Reading a nanobody interface, one mutation at a time

The target is a PX domain-containing protein from Clupeocephala, possibly a single domain of it.

Target sequence: MQEFISVWVRDPRIQKEDFWHAYMDYEICVHTNSLAFTKKSSCVRRRYSEFVWLRQKLQDNALLLVHLPELPPKNPFFSLNNARQISARMEGLRHFLEEIVGSPVLLSDSCLHLFLQSQLSVKKIEACAEGRSRYTVAQAIQNSSSQAQRFGSDENTQEEGETDSG

Starting nanobody, with both chains numbered sequentially from the first residue shown: EVQLQESGGGLVQAGGSLRLSCAASGRTFSIYLMGWFRQAPGKEREFVAEIFLLLGNTYYADSVKGRFTISRDNAKNTVYLQMNSLKPEDTAVYYCAARVGIEDPTDYWGQGTQVTVSS

This is the structural model for those sequences.
Amino acid sequence: MQEFISVWVRDPRIQKEDFWHAYMDYEICVHTNSLAFTKKSSCVRRRYSEFVWLRQKLQDNALLLVHLPELPPKNPFFSLNNARQISARMEGLRHFLEEIVGSPVLLSDSCLHLFLQSQLSVKKIEACAEGRSRYTVAQAIQNSSSQAQRFGSDENTQEEGETDSG
Amino acid sequence: EVQLQESGGGLVQAGGSLRLSCAASGRTFSIYLMGWFRQAPGKEREFVAEIFLLLGNTYYADSVKGRFTISRDNAKNTVYLQMNSLKPEDTAVYYCAARVGIEDPTDYWGQGTQVTVSS
Repeated sequence: MQEFISVWVRDPRIQKEDFWHAYMDYEICVHTNSLAFTKKSSCVRRRYSEFVWLRQKLQDNALLLVHLPELPPKNPFFSLNNARQISARMEGLRHFLEEIVGSPVLLSDSCLHLFLQSQLSVKKIEACAEGRSRYTVAQAIQNSSSQAQRFGSDENTQEEGETDSG
Repeated sequence: EVQLQESGGGLVQAGGSLRLSCAASGRTFSIYLMGWFRQAPGKEREFVAEIFLLLGNTYYADSVKGRFTISRDNAKNTVYLQMNSLKPEDTAVYYCAARVGIEDPTDYWGQGTQVTVSS
């Protein structure tokens, strides 16, 4: 059977942190028969700054073994045709992920899988991948198909302060 | 490097209406959010309304909801604030604002236009 990994980026949304303070995020979906992935199908939401973090993290972990693809522009031009600019950004993000999942070196990185298939923040992805959380990578991914009630055990709530709200 | 020019302010009786305009010029191609703030004498500047140019969403402060409407003219890089059922407490200098760079935002402000609502 031929392995396949399909990734797409869709459904741009404005998420509000407060009046005058908002960001855009995107739905990242994976469909695959590859045994490298914990789930055959998943969708999670990610924002551009999380892609920036992922690129840097994967580059750091890969050192000189591979060179990471470029991301689309950080702040695309917006005008009356913003829909086309948003679509171009989403295609750039899709292409970035497509290149990454096609690299065996990058595909072995736990941060990539947590990014693609878990609801964890980038801080929690780092903690999980470094063995500093109560749950494993596989557990984080298996529990992320639903909302807060199933993700993370109770310990997740004490961390942070860093996370006390979010 | 974005310039904002407000217009449409003035004196109006309570219960009346005004329409403010804000024209953006300069490097407007990266503006993703425009809006209105106001500042009454002796008070801090407060949020009034905003419109996201990316997807068209609008949002309002509770004190003006149902009375004020923000809109845009896609052809002119201009936003409007339609102010209906004006009250004396709406008296303030109204500032147009634009936010550039969705990931590392920078704000630009107009000079303000006075709105005075007499009782």

Every structure here is a computer prediction, and every verdict on binding is inferred from those predictions; none was measured.

The first design changes two binder residues, G35T in CDR1 and E50D in CDR2. Verdict on G35T+E50D?

Result: Predicted detrimental. The starting nanobody stays the current lead. There, the binder's E50 forms a salt bridge with the target's K16, and its side chain also hydrogen-bonds to the backbone of W20 and rests against that residue. G35 makes only slight contact with W20. Neither new side chain is placed confidently. Aspartate keeps the negative charge but is shorter, so it may reach K16 less well; the added bulk of T35 could matter too, and this pair cannot separate them.

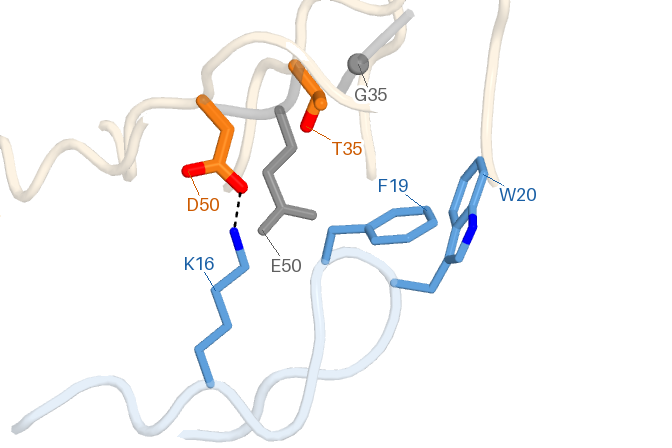
Close-up of G35T+E50D near target residues K16, F19 and W20, with the old side chains gray, the new ones orange and the target's residues blue. Each close-up shows one of several predicted models, with close polar atoms joined by dashes; the text follows the consensus of the predictions, so the two can differ.

The next design pairs F29W in CDR1 with D104T in CDR3. Does the F29W+D104T variant lose affinity for the target?

Result: No, affinity is predicted to be about the same, and the current lead is kept. W29 does what F29 did: it stacks against the target's F77 and shares a backbone-to-backbone hydrogen bond with F78. At position 104 the salt bridge from D104 to K74 gives way to a hydrogen bond from T104 to N75. One polar contact may stand in for the other, though a gain at one site could also be hiding a loss at the other.

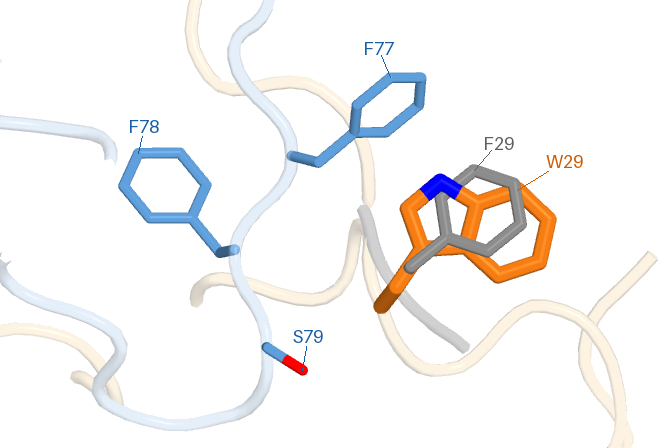
Close-up of F29W beside target residues F77, F78 and S79.

Now a single mutation in CDR2, E50Y. I'm deciding whether to order the E50Y variant of this binder. Does it bind the target better or worse than the current lead?

Result: Worse; binding is predicted to drop, and the lead does not change. E50 is the residue that pairs with K16 and touches W20. The model does not settle on a position for Y50, so its replacement contacts cannot be read. What is certain is that tyrosine has no negative charge to offer K16, which probably accounts for part of the loss.

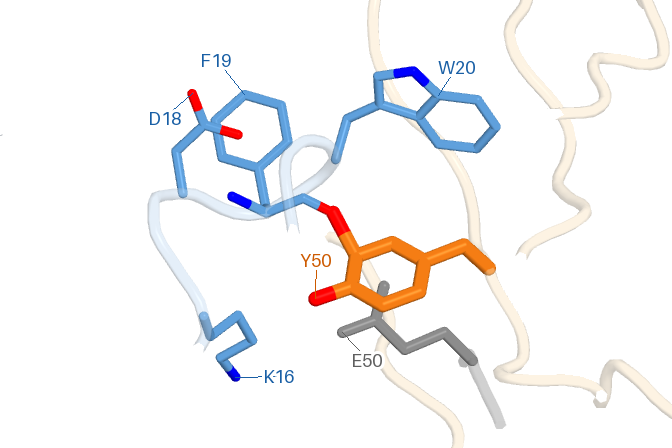
Close-up of E50Y near target residues K16, D18, F19 and W20.

Two loops change in the next design: F52V in CDR2 and D107E in CDR3. If you tried F52V+D107E in the binder, what outcome for binding would you anticipate?

Result: A predicted decline, so the current lead stands. F52 lies against the target's I14 and A22, while D107 hydrogen-bonds to W20. Neither replacement has a trustworthy position. Valine is smaller than phenylalanine and would be expected to cover less of that greasy patch, but glutamate's extra length may also disturb the contact at W20. The blame cannot be divided.

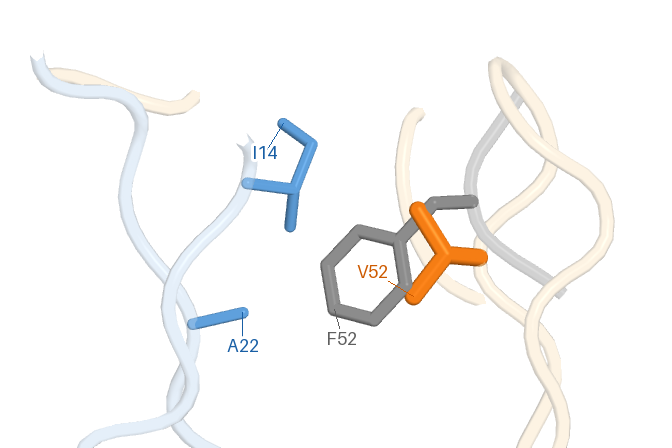
Close-up of F52V near target residues I14 and A22.

Next come two changes to phenylalanine, Y32F in CDR1 and L53F in CDR2. Verdict on Y32F+L53F?

Result: Predicted beneficial. This design becomes the current lead, and both mutations are carried forward. The direct changes are small: Y32 grazes A22, and F32 grazes A22 and M24; L53 has no steady contact, and F53 lightly meets N82. Elsewhere, the binder's I102 now rests against F78. More nonpolar surface facing the target may help, but contacts this light do not fully explain the gain, or show which mutation matters more.

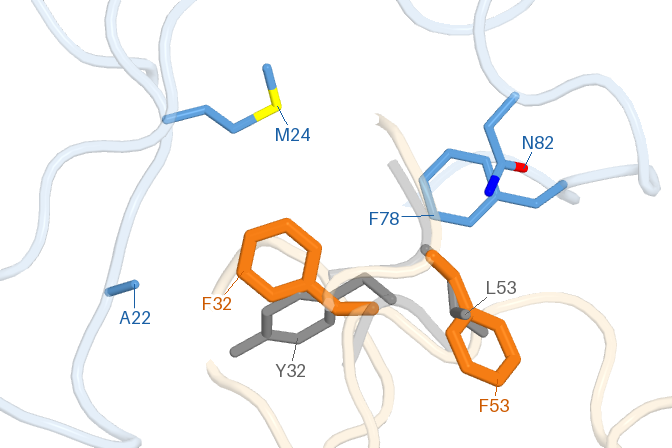
Close-up of Y32F+L53F near target residues A22, M24, F78 and N82.

Position 50 in CDR2 returns, this time as E50L. Does the E50L variant lose affinity for the target?

Result: Yes, some affinity is predicted to be lost, and the Y32F+L53F design remains the lead. L50 is placed clearly, lying against F19 and W20, and D107 also comes to rest on W20. What disappears is E50's salt bridge with K16 and its hydrogen bond to the backbone of W20. The extra nonpolar contact apparently does not repay the lost charge pairing.

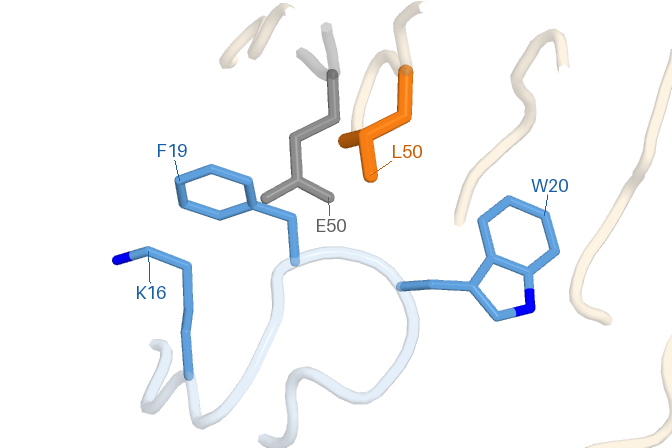
Close-up of E50L near target residues K16, F19 and W20.

The next design enlarges two side chains, L33Y in CDR1 and F52W in CDR2. I'm deciding whether to order the L33Y+F52W variant of this binder. Does it bind the target better or worse than the current lead?

Result: Worse; binding is predicted to fall, and the lead is retained. Locally, the contacts look richer. Y33 stays against W20 and its side chain gains hydrogen bonds to the backbones of W20, H21 and A22, while W52 touches K16 as well as I14 and A22. Yet the whole pose shifts, and E50 loses its salt bridge with K16. The added bulk may force that shift, at a cost greater than the new contacts return. Which mutation drives it is unclear.

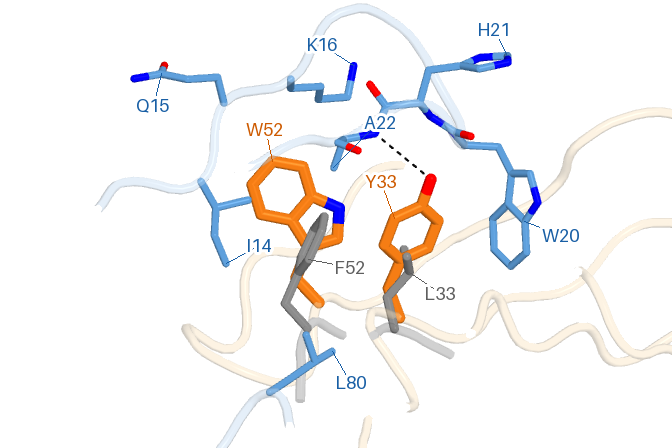
Close-up of L33Y+F52W near target residues I14, Q15, K16, W20, H21, A22 and L80.

Attention moves to CDR3 with E103Y. If you tried E103Y in the binder, what outcome for binding would you anticipate?

Result: A large predicted decline; the current lead is unchanged. E103 forms salt bridges with the target's R47 and R89, lies against Y48 and K74, and uses its backbone to hydrogen-bond with N75. Y103 has no reliable placement. Tyrosine is neutral, so it cannot pair with the two arginines, a likely reason for the size of the drop.

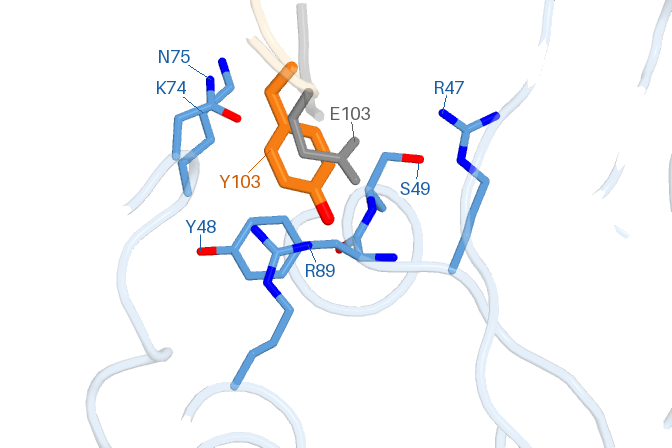
Close-up of E103Y, laid onto the earlier design's pose, near target residues R47, Y48, S49, K74, N75 and R89.

The same CDR3 position changes again, now alongside CDR1: I31Y+E103H. Verdict on I31Y+E103H?

Result: Predicted strongly detrimental, and the lead stays put. I31 has no steady contact to lose, whereas E103 holds the pairings with R47 and R89. Neither new residue is positioned with confidence. Histidine carries no negative charge, so the loss at 103 is the likelier cause, although Y31 could contribute.

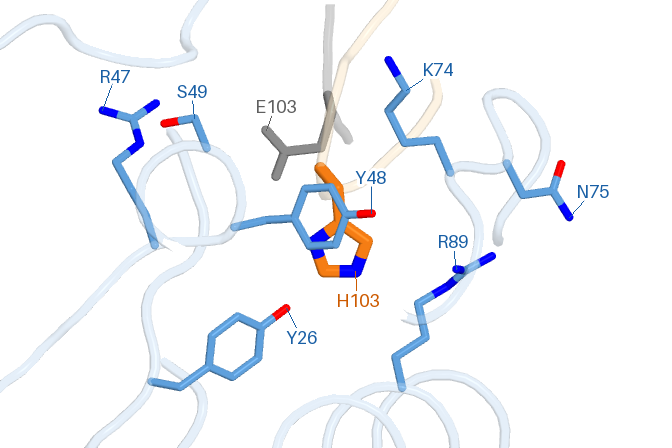
Close-up of E103H near target residues Y26, R47, Y48, S49, K74, N75 and R89.

Another CDR3 mutation follows, R99T. Does the R99T variant lose affinity for the target?

Result: No, it is predicted to gain affinity. R99T joins Y32F and L53F in the new current lead. The side chain of R99 hydrogen-bonds to the backbone of W20 and lies along that residue; T99 keeps a hydrogen bond to W20. Around it, F47 now meets W20, F52 reaches K16, and D107 trades its hydrogen bond with W20 for one with H21. There are losses too: E50's hydrogen bond to the backbone of W20, and Y59's contact with F19. A smaller side chain may let its neighbors settle better, but this mixed tally does not prove it.

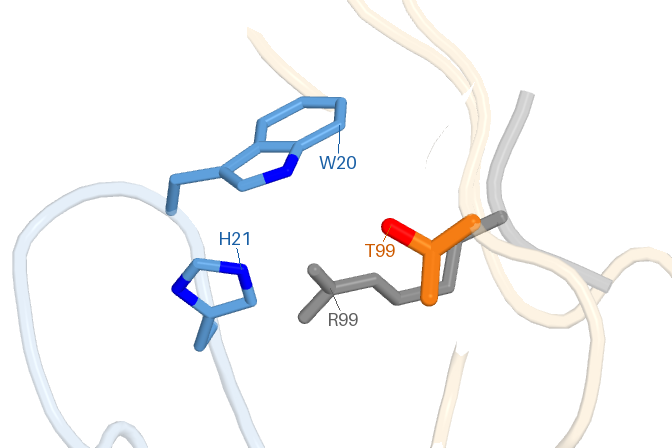
Close-up of R99T near target residues W20 and H21.

The next design combines F32L in CDR1 with L55I in CDR2. I'm deciding whether to order the F32L+L55I variant of this binder. Does it bind the target better or worse than the current lead?

Result: Much worse, by prediction, so the lead is kept. In it, F32 rests on I14, and L55 nestles among R13, I14, M24 and I86. Neither replacement can be placed reliably. Both remain nonpolar, so greasiness alone is not enough; the loss of an aromatic ring at 32, the changed shape at 55, or both may spoil the fit.

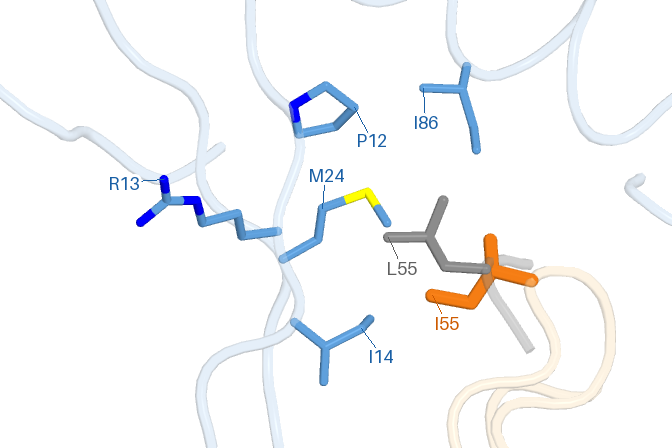
Close-up of L55I, laid onto the earlier design's pose, near target residues P12, R13, I14, M24 and I86.

Back in CDR3, the next mutation is I102F. If you tried I102F in the binder, what outcome for binding would you anticipate?

Result: A steep predicted decline, with no change of lead. I102 hydrogen-bonds to N75 through its backbone and sits against F78. F102 instead lies against Y23 and M24, and both earlier contacts vanish. The larger ring probably does not fit where isoleucine did, so it moves elsewhere and the backbone bond goes with it.

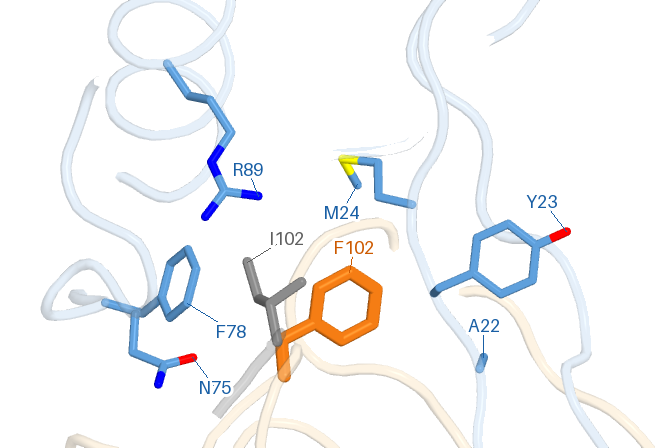
Close-up of I102F near target residues A22, Y23, M24, N75, F78 and R89.

Further along CDR3 comes D107P. Verdict on D107P?

Result: Predicted strongly detrimental; the lead remains. D107 hydrogen-bonds to H21, and P107 merely leans on W20. The neighbors rearrange: L33, E50 and A97 pick up F19, while L33, F47 and E50 let go of W20. Proline's side chain cannot hydrogen-bond, and its rigid ring may also reshape the loop.

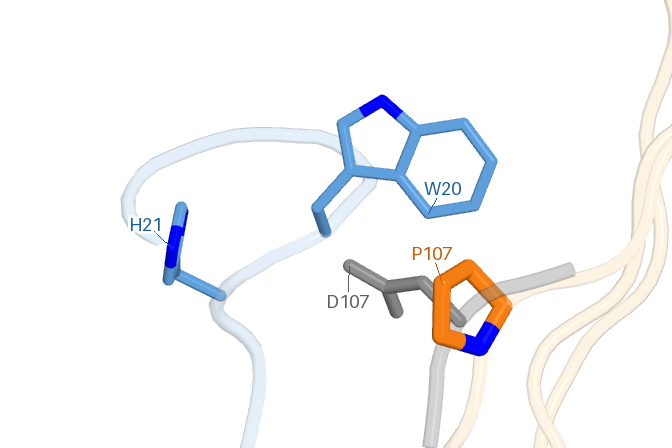
Close-up of D107P near target residues W20 and H21.

The next design makes two polar-to-nonpolar changes, E50V in CDR2 and D107F in CDR3. Does the E50V+D107F variant lose affinity for the target?

Result: Yes, a large loss of affinity is predicted, and the lead holds. E50 supplies the salt bridge with K16 and touches W20; D107 supplies the hydrogen bond to H21. No dependable position emerges for V50 or F107. Neither can replace the polar contact it removes, which plausibly explains the fall, but the share owed to each is unknown.

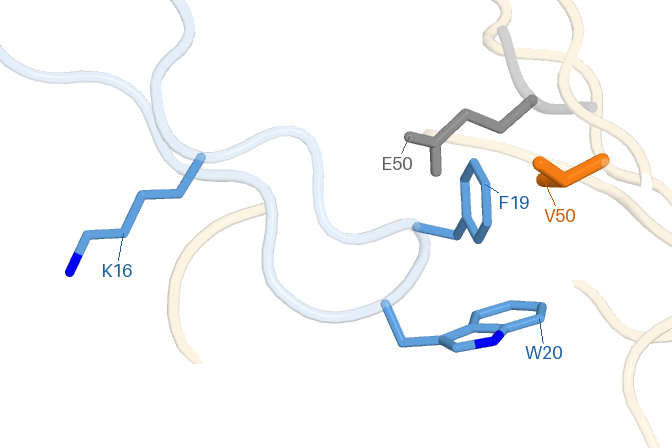
Close-up of E50V near target residues K16, F19 and W20.

Now a charge enters CDR1 with L33E. I'm deciding whether to order the L33E variant of this binder. Does it bind the target better or worse than the current lead?

Result: Far worse, according to the prediction, and the lead is untouched. L33 lies against W20, a large aromatic residue. The model gives no firm placement for E33. A negative charge put against an aromatic surface, with no positive partner seen for it, is a probable source of the penalty.

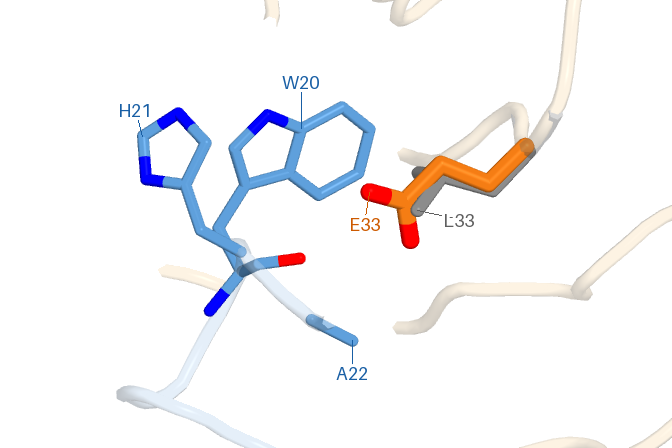
Close-up of L33E, laid onto the earlier design's pose, near target residues W20, H21 and A22.

A similar charge goes into CDR2 with F52E. If you tried F52E in the binder, what outcome for binding would you anticipate?

Result: A large predicted decline; the current lead carries on. F52 covers I14, K16 and A22. E52 is not confidently placed, even though K16 is nearby and could in principle attract it. Swapping a broad aromatic ring for a charged chain likely sacrifices the nonpolar contact with I14 and A22.

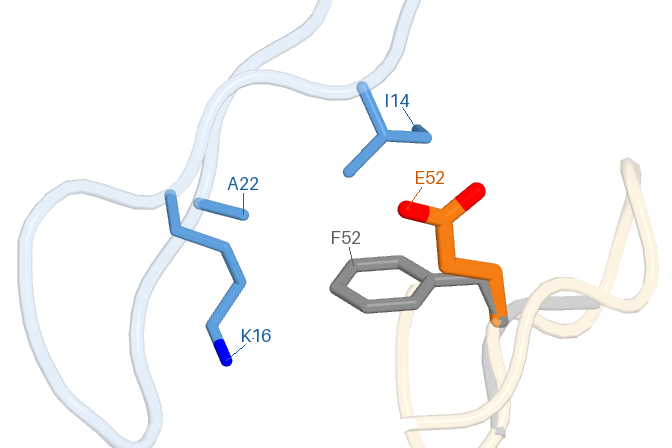
Close-up of F52E, laid onto the earlier design's pose, near target residues I14, K16 and A22.

Position 33 in CDR1 comes up once more, as L33Q. Verdict on L33Q?

Result: Predicted beneficial. L33Q is added to Y32F, L53F and R99T, and this design is the new current lead. Q33 stays against W20, as L33 did, and its side chain adds a hydrogen bond to that residue's backbone. Nearby, S30 now touches F78 and D107 regains a hydrogen bond to W20. Glutamine is close to glutamate in size but uncharged, which may be why it is tolerated where E33 is not.

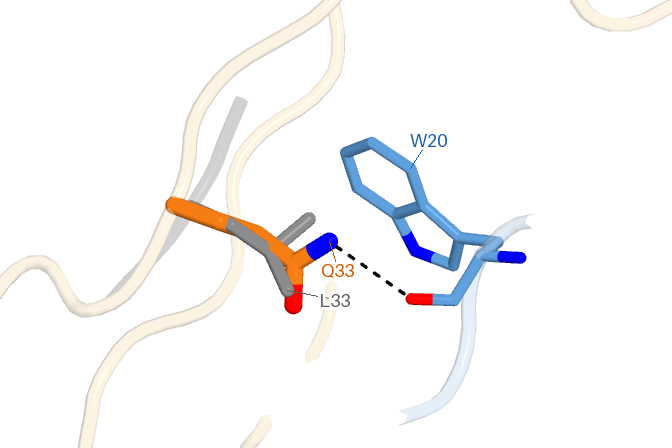
Close-up of L33Q beside target residue W20.

The next design alters CDR3 with D104L. Does the D104L variant lose affinity for the target?

Result: Yes, a large share of affinity is predicted to go, and the lead is not replaced. D104 has a salt bridge with K74; L104 only rests against that lysine. S30 also loses its side-chain hydrogen bond to the backbone of P76 and its contact with F78. Leucine can neither pair with the charge nor hydrogen-bond, unlike T104, which found N75 in an earlier design.

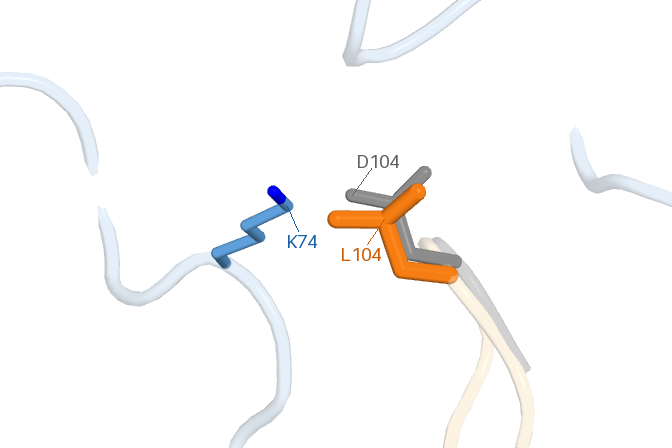
Close-up of D104L beside target residue K74.

That was the last design. The overall best is the one carrying Y32F+L53F+R99T+L33Q, predicted to bind far better than the starting nanobody, with moderate confidence in its interface.

Final nanobody sequence: EVQLQESGGGLVQAGGSLRLSCAASGRTFSIFQMGWFRQAPGKEREFVAEIFFLLGNTYYADSVKGRFTISRDNAKNTVYLQMNSLKPEDTAVYYCAATVGIEDPTDYWGQGTQVTVSS

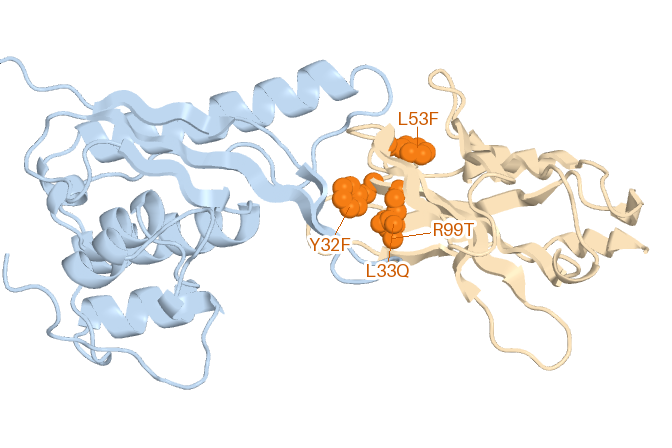
The whole final complex, with the target pale blue, the binder pale orange and the side chains that differ from the start shown as orange spheres.

What does this target want from a binder? The predictions favor negative charge opposite its basic residues. E103 faces R47 and R89, and both neutral replacements fare far worse, one of them tested alone. E50 faces K16, and leucine and tyrosine each fall short on their own; the shorter aspartate also does, though only alongside G35T. D104 faces K74, where leucine fails badly but threonine may be tolerated.

Around W20, the predictions favor side chains that combine contact with hydrogen bonding. Q33 suits this spot, E33 does not, and Y33 was seen only beside F52W. T99 is preferred to R99. D107 is best left alone: proline is strongly disfavored, and glutamate and phenylalanine appeared only in losing pairs.

The nonpolar patch around I14, A22, M24 and F78 calls for well-fitted greasy side chains. Keep F52, since glutamate there is costly and valine and tryptophan did poorly in pairs. Keep I102 rather than a bulkier phenylalanine. F32, F53 and L55 belong to the best design, though their separate contributions remain unresolved. Above all, avoid trading a charge pair for nonpolar contact, placing a negative charge against W20, or adding bulk where the fit is already close.